# Substitutions in a nanobody against a phosphatase-like domain

The target is a beta-lactamase hydrolase-like protein phosphatase-like domain-containing protein from Pseudomonadota, and its sequence here may be a single domain: MVTIKRLTDTLSVAPQLRPEDMAQLAEAGFKTIINNRPDGEAEDQPSSAEMAAAAQAAGLEYAYQPVVGSNIAETDIDGFDAIVTLAETPVLAFCRTGTRCTTLWALTQAEALDNDTIVSTAQQAGYDLSGLVSRLDQRRNG

The starting binder is a nanobody (VHH) of 114 residues: QVQLVESGGGLVQAGGSLRLSCAASGSIFEDNILGWYRQAPGKQRELVAAILPGGLILYADSVKGRFTLSRDNAKNTVYLQMNSLKPEDTAVYYCNVIDGGSYWGQGTQVTVSS

Predicted starting complex, target first:
């Protein structure tokens, strides 16, 4: 079963997906899957190659953008923004718990939305990003 | 500092084609997302196509089906094949790696006449 958390009209996030979820996601109307979880984080983790093959079989676009949660670089944020900007929507991004994907989204929004809006949007999706405020300010002012 | 050099722009009639090239001074495309951007007079620079390190290629809706991005890693070059050009495609076209602080080159002018 897939737990999907909506962030915006076009972007949702989820914890780790499995290859067998792809057909259901395509049926639900998703067009693009983003995998933000580096291969090899857990022994029981499907590989990106397995996920890509399943996405292709279901007619979904698949982007592998591995991001280490303890070291989210500016290139990670800009890359996520580019994918979401250009991808056929709706987009579903996943990592281990969805937190990394939600953090990436939040940082892409720093110049467009105030911190309270970003944090409350993430909270409504079930993600506590209250600790991200100084990083959001840094992104906005940088 | 990475140098990216755009070329291949020019004047073309509506409905015509151009092929832009983006040559890098080093082997940077395997680890980076590369984007083609354009900027029309009086408008903000916009991303129109991108290629991810894994080879996925994405296009803005305004160019989808008309533009084709490709990559030649042996030559450190990406190409943007632009078909069915419209006057609204008139802009200076830039390529760059997506990293939030990139140096921008001079670009290559594309002018589409009616």
């Amino acid at each position: 079963m897939v737990t999907i958390k909506r962030l915006t009209d076009t972007l949702s996030v989820a914890p780790q997906l499995r290859p067998e979820d792809m057909a259901q996601l395509a049926e639900a109307g998703f067009k693009t899957i983003i995998n933000n979880r580096p291969d090899g984080e857990a022994e029981d983790q499907p590989s990106s190659a397995e996920m890509a093959a399943a996405a292709q079989a279901a007619g979904l676009e698949y982007a592998y953008q591995p991001v280490v949660g303890s070291n989210i670089a500016e290139t990670d944020i800009d890359g996520f923004d580019a994918i979401v900007t250009l991808a056929e929507t709706p987009v579903l991004a996943f990592c281990r718990t969805g937190t990394r994907c939600t953090t990436l989204w939040a940082l892409t929004q720093a110049e467009a939305l105030d911190n309270d809006t970003i944090v409350s949007t993430a909270q409504q999706a079930g993600y506590d990003l209250s600790g991200l405020v100084s990083r959001l300010d840094q992104r906005r002012n940088g | 500092q990475v140098q990216l050099v755009e070329s291949g722009g020019g004047l073309v009639q509506a409905g015509g084609s151009l092929r832009l090239s983006c040559a890098a001074s080093g082997s940077i495309f395997e680890d980076n997302i590369l984007g083609w951007y354009r900027q029309a007079p009086g408008k903000q620079r916009e991303l129109v196509a991108a290629i991810l390190p894994g080879g996925l290629i994405l296009y803005a809706d305004s160019v989808k089906g008309r533009f084709t991005l490709s990559r030649d890693n042996a030559k450190n070059t990406v190409y943007l094949q632009m078909n069915s050009l419209k006057p609204e495609d008139t802009a200076v076209y830039y390529c760059n790696v997506i990293d939030g602080g990139s140096y921008w080159g001079q670009g290559t002018q594309v002018t589409v006449s009616s």

The site combines a helical face of the target (T75, D78, G79, A82, I83, T85 and L86), a strand from E61 to Y64, and the loop residues Q65 and A87. At the start, the binder's CDR3 meets the polar end of the helical face, at T75 and D78, and its CDR1 residue I33 covers G79. Binder leucines at 47 (framework) and at 52, 56 and 58 (CDR2) lie over the nonpolar target residues A63, A82, I83 and L86.

All structures and binding effects described here are computed, and none is measured. Numbering runs sequentially along each chain and follows no antibody scheme. Every substitution is in the binder, and each mutant is built from and compared with the incumbent, the best design so far.

1. Is the binder weaker or stronger with I to V at position 33, L to V at position 52 and L to I at position 58? It is predicted to be far weaker, so the starting design stays. There, I33 covers target G79, L52 lies against target A63 and I83, and L58 against target I83 and L86. The mutant cannot be placed reliably on the target. Shorter or differently branched side chains may fit this surface poorly, but no single substitution can be blamed.

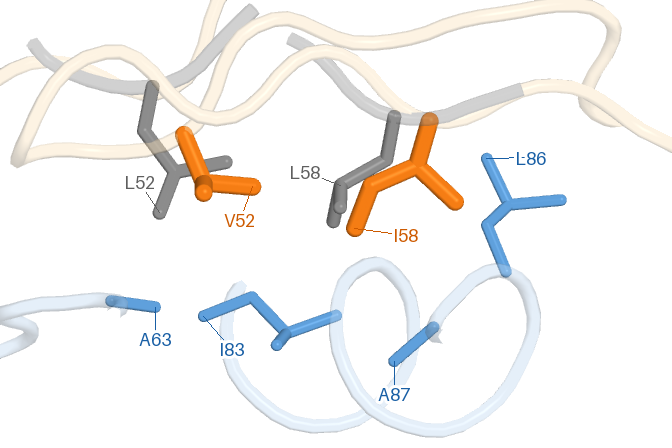
L to I at position 58 and L to V at position 52, with old side chains in gray, new ones in orange and target A63, I83, L86 and A87 in blue. Each close-up shows one of several predicted models, with close polar atoms joined by dashes; the text goes by what most predictions agree on, which may be fewer bonds.

2. After D to S at position 99, in CDR3, does binding go down? No, predicted binding goes up, and this mutant becomes the incumbent. D99 rests against target T75, whereas S99 rests against target D78, and binder L52 gains contact with target Q65. A small, neutral side chain is plausibly a better neighbor for the acidic D78 than another carboxylate.

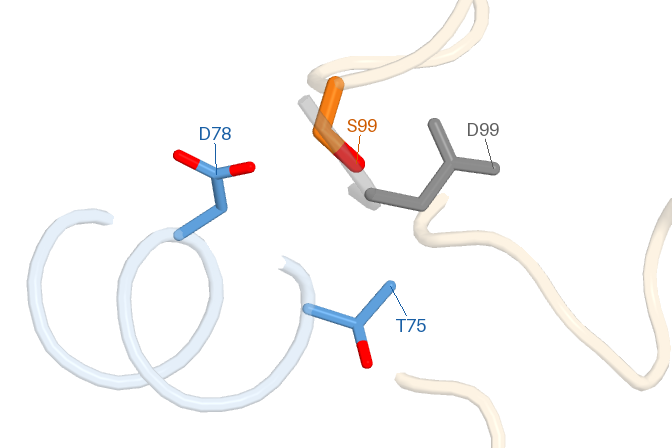
D to S at position 99, with target T75 and D78.

3. Which binds more strongly, the incumbent or a mutant with D to S at position 31, I to Y at position 33 and I to K at position 98? The incumbent is predicted to, and it stays. Position 31 loses a faint contact with target T75, and Y33 meets target D78, as I33 does in the incumbent. Where I98 only grazes the target, K98 lies against T75 and forms a salt bridge with D78. Binder L47 gains target A82, and the backbone of binder P53 hydrogen-bonds to target Q65, but binder L56 and L58 lose target I83 and A82, respectively. The lost nonpolar packing may outweigh the gains.

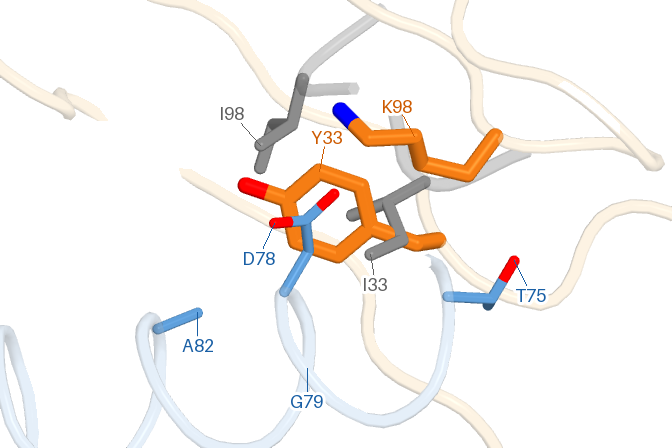
I to Y at position 33 and I to K at position 98, with target T75, D78, G79 and A82.

4. Does the binder gain or lose affinity with L to F at position 52, in CDR2? It loses predicted affinity, and the incumbent stays. L52 touches target Q65 and G79, while F52 settles on target I83. Binder L47 gains target A82, but binder I33, L56 and L58 lose target D78, I83 and A82, respectively. In this setting, the larger ring seems to fit at its neighbors' expense.

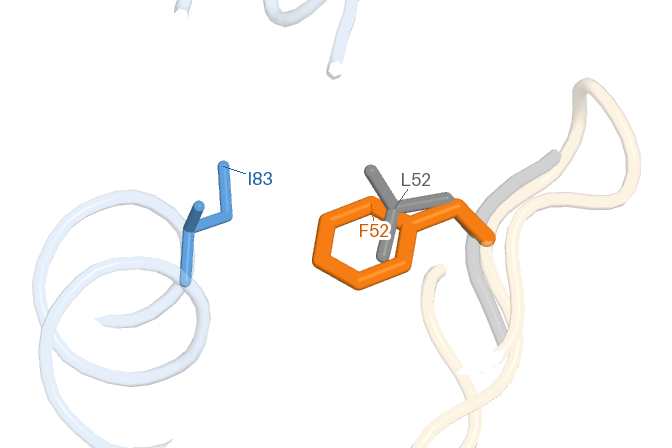
L to F at position 52, with target I83 and the old binder laid onto the new pose.

5. Is the binder weaker or stronger with F to S at position 29, L to F at position 52 and G to R at position 101? It is predicted to be stronger, and all three substitutions are carried forward. The binder shifts on the target, and position 52 trades target Q65 and G79 for A82, I83 and L86, a nonpolar patch suited to a phenyl ring. Binder L47 gains target A82 and T85, and L58 trades target A82 for A87, while I33 loses target D78 and L56 loses target I83. Position 29 has no lasting contact before or after, and R101 adds only a light touch on target T75. Since F52 alone lowers predicted binding, one or both companions probably help it find this fit.

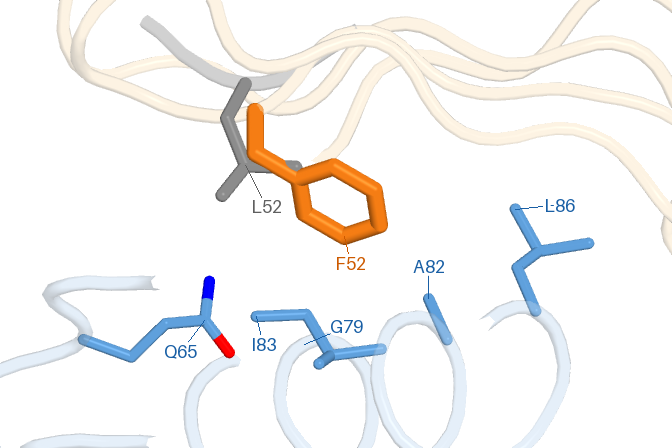
L to F at position 52, with target Q65, G79, A82, I83 and L86 and the old binder laid onto the new pose.

6. After L to I at position 58, Y to V at position 59 and S to D at position 102, does binding go down? Yes, predicted binding falls sharply, and the incumbent stays. Its L58 lies against target L86 and A87, Y59 brushes target L86, and S102 brushes target T75 and D78. The mutant has no dependable bound arrangement. Altered branching at 58 or a new acid near target D78 could contribute, but the effects cannot be separated.

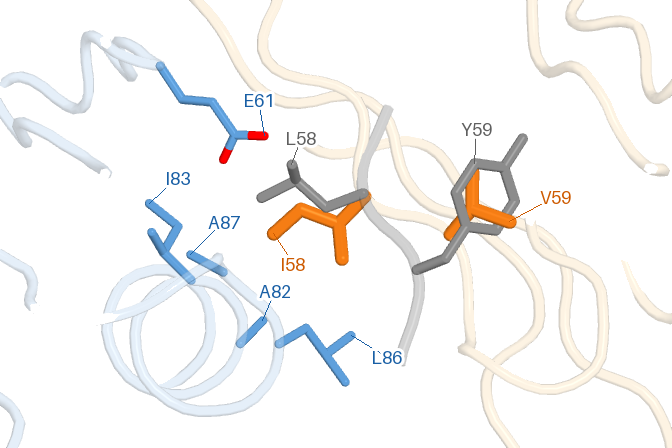
L to I at position 58 and Y to V at position 59, with target E61, A82, I83, L86 and A87.

7. Which binds more strongly, the incumbent or a mutant with G to E at position 100, in CDR3? The mutant is predicted to, and it becomes the incumbent. Both G100 and E100 merely graze target T75, so the contacts do not explain the gain.

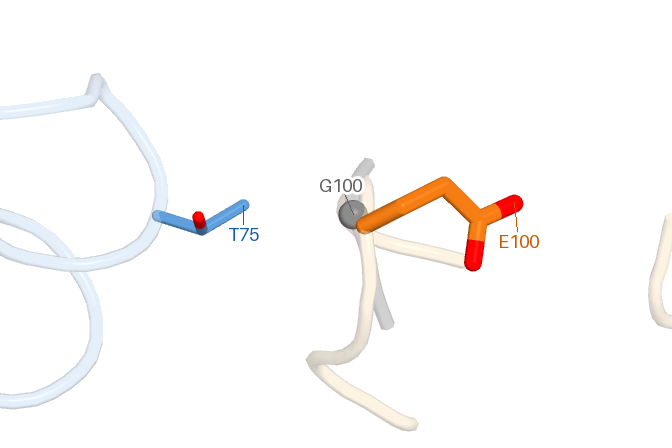
G to E at position 100, with target T75.

8. Is affinity gained or lost with I to Y at position 33, Y to W at position 59 and S to Y at position 99? Much predicted affinity is lost, and the mutant is dropped. Position 33 moves from target G79 to A82, position 59 still only brushes target L86, and position 99 loses its light touch on target T75. Binder L47 and I98 also lose target T85 and D78, respectively. The added bulk may keep the binder from sitting close to the helix.

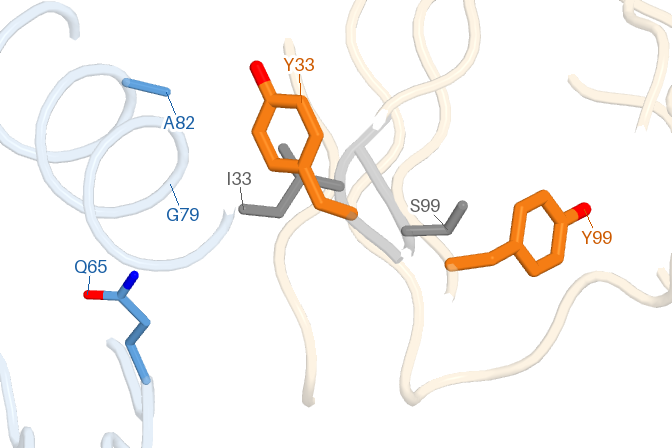
I to Y at position 33 and S to Y at position 99, with target Q65, G79 and A82.

9. Is the binder weaker or stronger with S to I at position 102, in CDR3? Neither: predicted binding is about the same, so S102 stays. Serine skims target T75 and D78, whereas isoleucine rests against D78, and the backbone of binder S99 gains a hydrogen bond to target T75. A nonpolar side chain probably earns little beside a carboxylate.

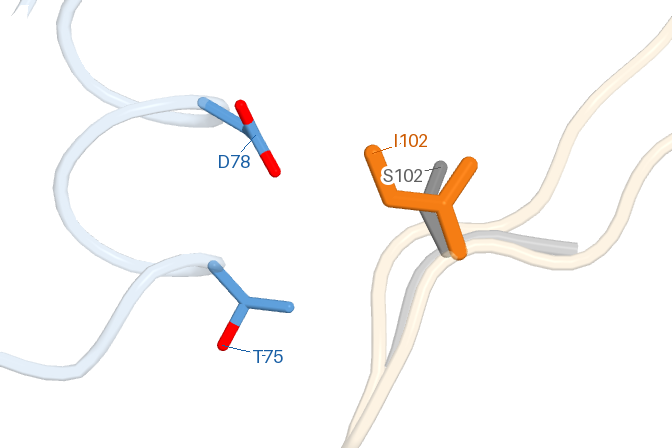
S to I at position 102, with target T75 and D78.

10. After F to L at position 52, does binding go down? Yes, predicted binding drops a long way, and F52 stays. The ring spans target A82, I83 and L86, while leucine keeps only I83. Binder L56 also loses target A63, and L58 loses target A87. This single substitution isolates the value of phenylalanine in the incumbent. Read alongside mutant 4, it shows that the preferred residue depends on the rest of the binder.

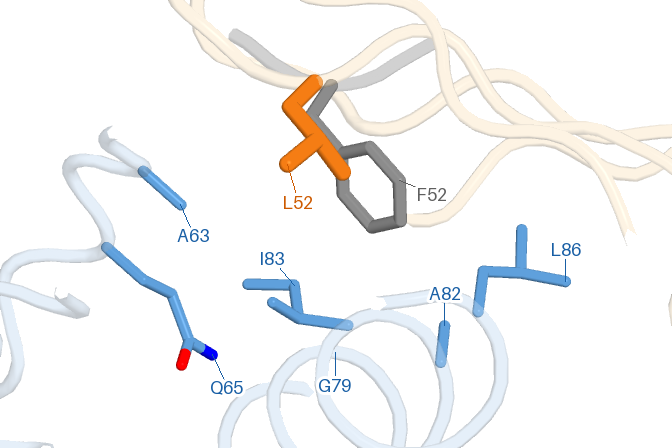
F to L at position 52, with target residues including A82, I83 and L86.

11. Which binds more strongly, the incumbent or a mutant with F to W at position 52, P to H at position 53 and Y to F at position 59? The incumbent does, by a wide predicted margin, and it stays. W52 retains target A82, I83 and L86, and position 59 still grazes target L86. H53 lies against target Y64 and Q65, where proline only skims Y64, but binder I33 loses target G79. The contacts hardly account for so large a drop, though a bigger ring or the loss of proline's rigidity might disturb CDR2.

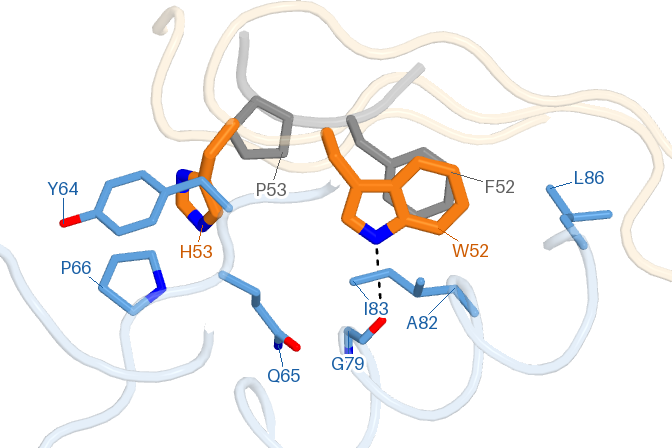
F to W at position 52 and P to H at position 53, with target residues including Y64, Q65, A82, I83 and L86.

12. Does the binder gain or lose affinity with F to P at position 52? It is predicted to lose a great deal, and the incumbent stays. Of target A82, I83 and L86, proline reaches only I83. Binder L56 gains target E61, but L47 and L58 lose target T85 and A87, respectively. Proline is probably too compact to cover the patch, and it also restricts the backbone.

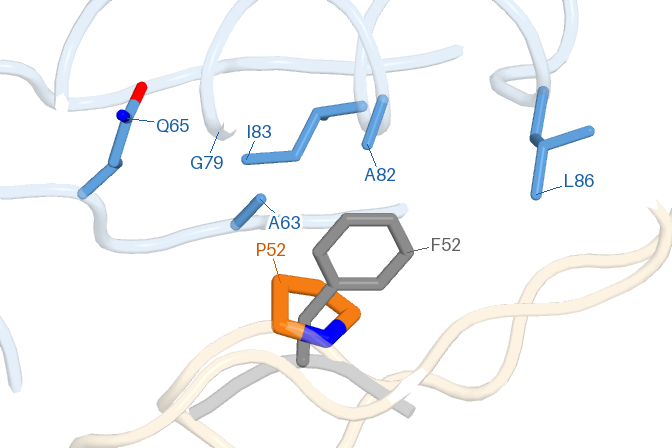
F to P at position 52, with target residues including A82, I83 and L86.

13. Is the binder weaker or stronger with I to L at position 33, F to L at position 52 and L to G at position 56? It is predicted to be far weaker, and none of these is kept. L33 retains target G79 and adds A82. L52 keeps target I83 but exchanges A82 and L86 for A63, which position 56 no longer reaches as glycine. Binder L47 and L58 again lose target T85 and A87. Given mutant 10, losing the ring may be enough to explain this.

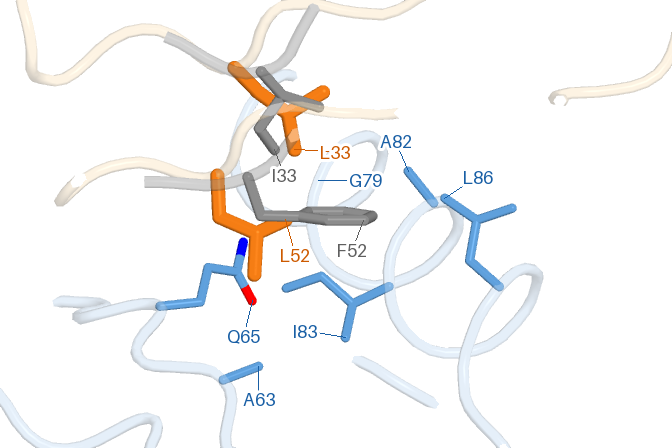
F to L at position 52 and I to L at position 33, with target residues including A63, G79, A82, I83 and L86.

14. After I to Y at position 33, F to V at position 52 and L to V at position 58, does binding go down? Yes, predicted binding falls steeply, and the incumbent stays. The three old side chains together cover target G79, A82, I83, L86 and A87, and no trustworthy placement emerges for the mutant. The valines probably leave part of this surface uncovered, while tyrosine may crowd the helix.

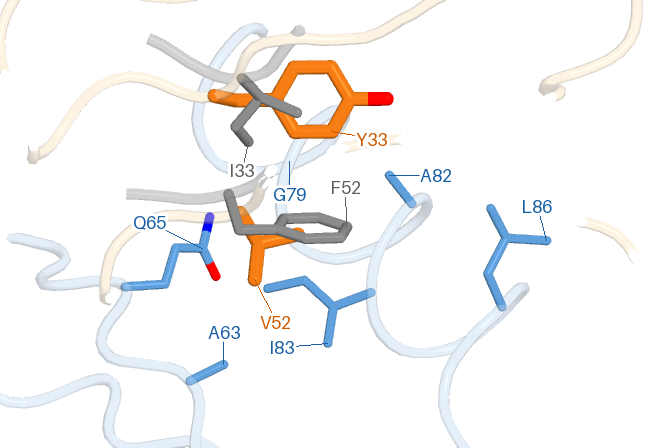
F to V at position 52 and I to Y at position 33, with target residues including G79, A82, I83 and L86.

15. Which binds more strongly, the incumbent or a mutant with R to E at position 101, in CDR3? The incumbent is predicted to bind far more strongly, and it stays. R101 lightly touches target T75, while E101 has no lasting contact. Binder I98 and S99 gain target A82 and T75, but binder L47, F52 and L58 lose target T85, L86 and A87, respectively. The charge reversal may act indirectly, easing the binder away from the nonpolar end of the helix.

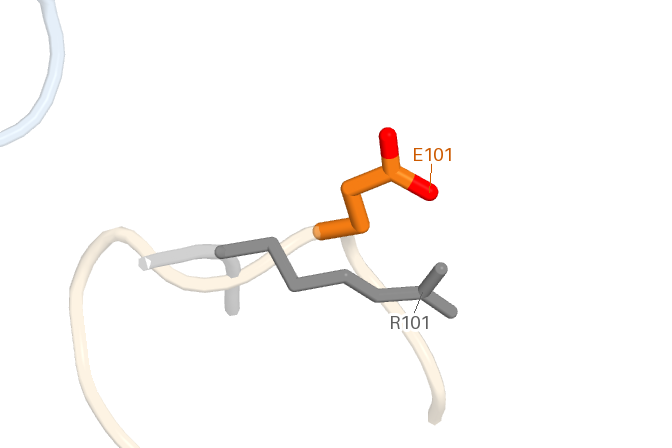
R to E at position 101, with the old binder laid onto the new pose and no target residue close enough to be drawn.

The best design overall is mutant 7, predicted to bind far better than the start: QVQLVESGGGLVQAGGSLRLSCAASGSISEDNILGWYRQAPGKQRELVAAIFPGGLILYADSVKGRFTLSRDNAKNTVYLQMNSLKPEDTAVYYCNVISERSYWGQGTQVTVSS

It carries F to S at position 29, L to F at position 52, D to S at position 99, G to E at position 100 and G to R at position 101. Its interface is modelled with confidence.

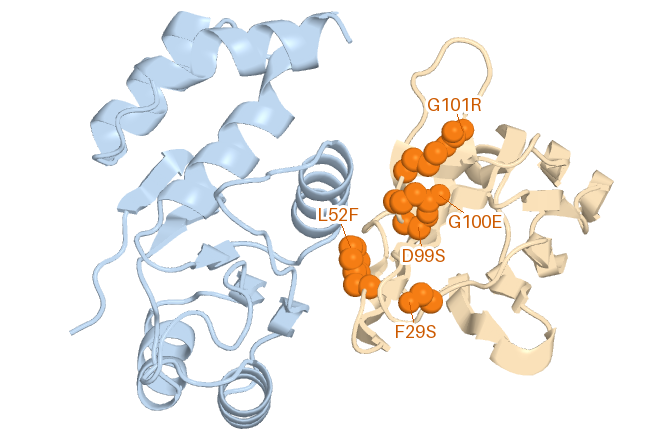
The whole final complex, with the target in pale blue, the binder in pale orange and the side chains that differ from the start as orange spheres.

Against this target, the predictions favor a closely fitted nonpolar surface over the helix. At its center is binder F52, on target A82, I83 and L86, favored when S29 and R101 accompany it. Around it, binder L47 covers target A82, T85 and L86, L58 covers target L86 and A87, L56 meets target A63, and I33 sits over target G79. These aliphatic residues look worth keeping, although none is substituted alone.

At the polar end, binder I98 lies against target T75 and D78. Here the predictions favor serine over aspartate at 99, glutamate over glycine at 100 and arginine over glutamate at 101, so charge has to be judged position by position. In the final setting, they argue against smaller side chains at 52 and glutamate at 101, and, less certainly, against tyrosine at 33, tryptophan at 52 and beta-branched residues at 58. They favor preserving the nonpolar packing over adding contacts at its edges.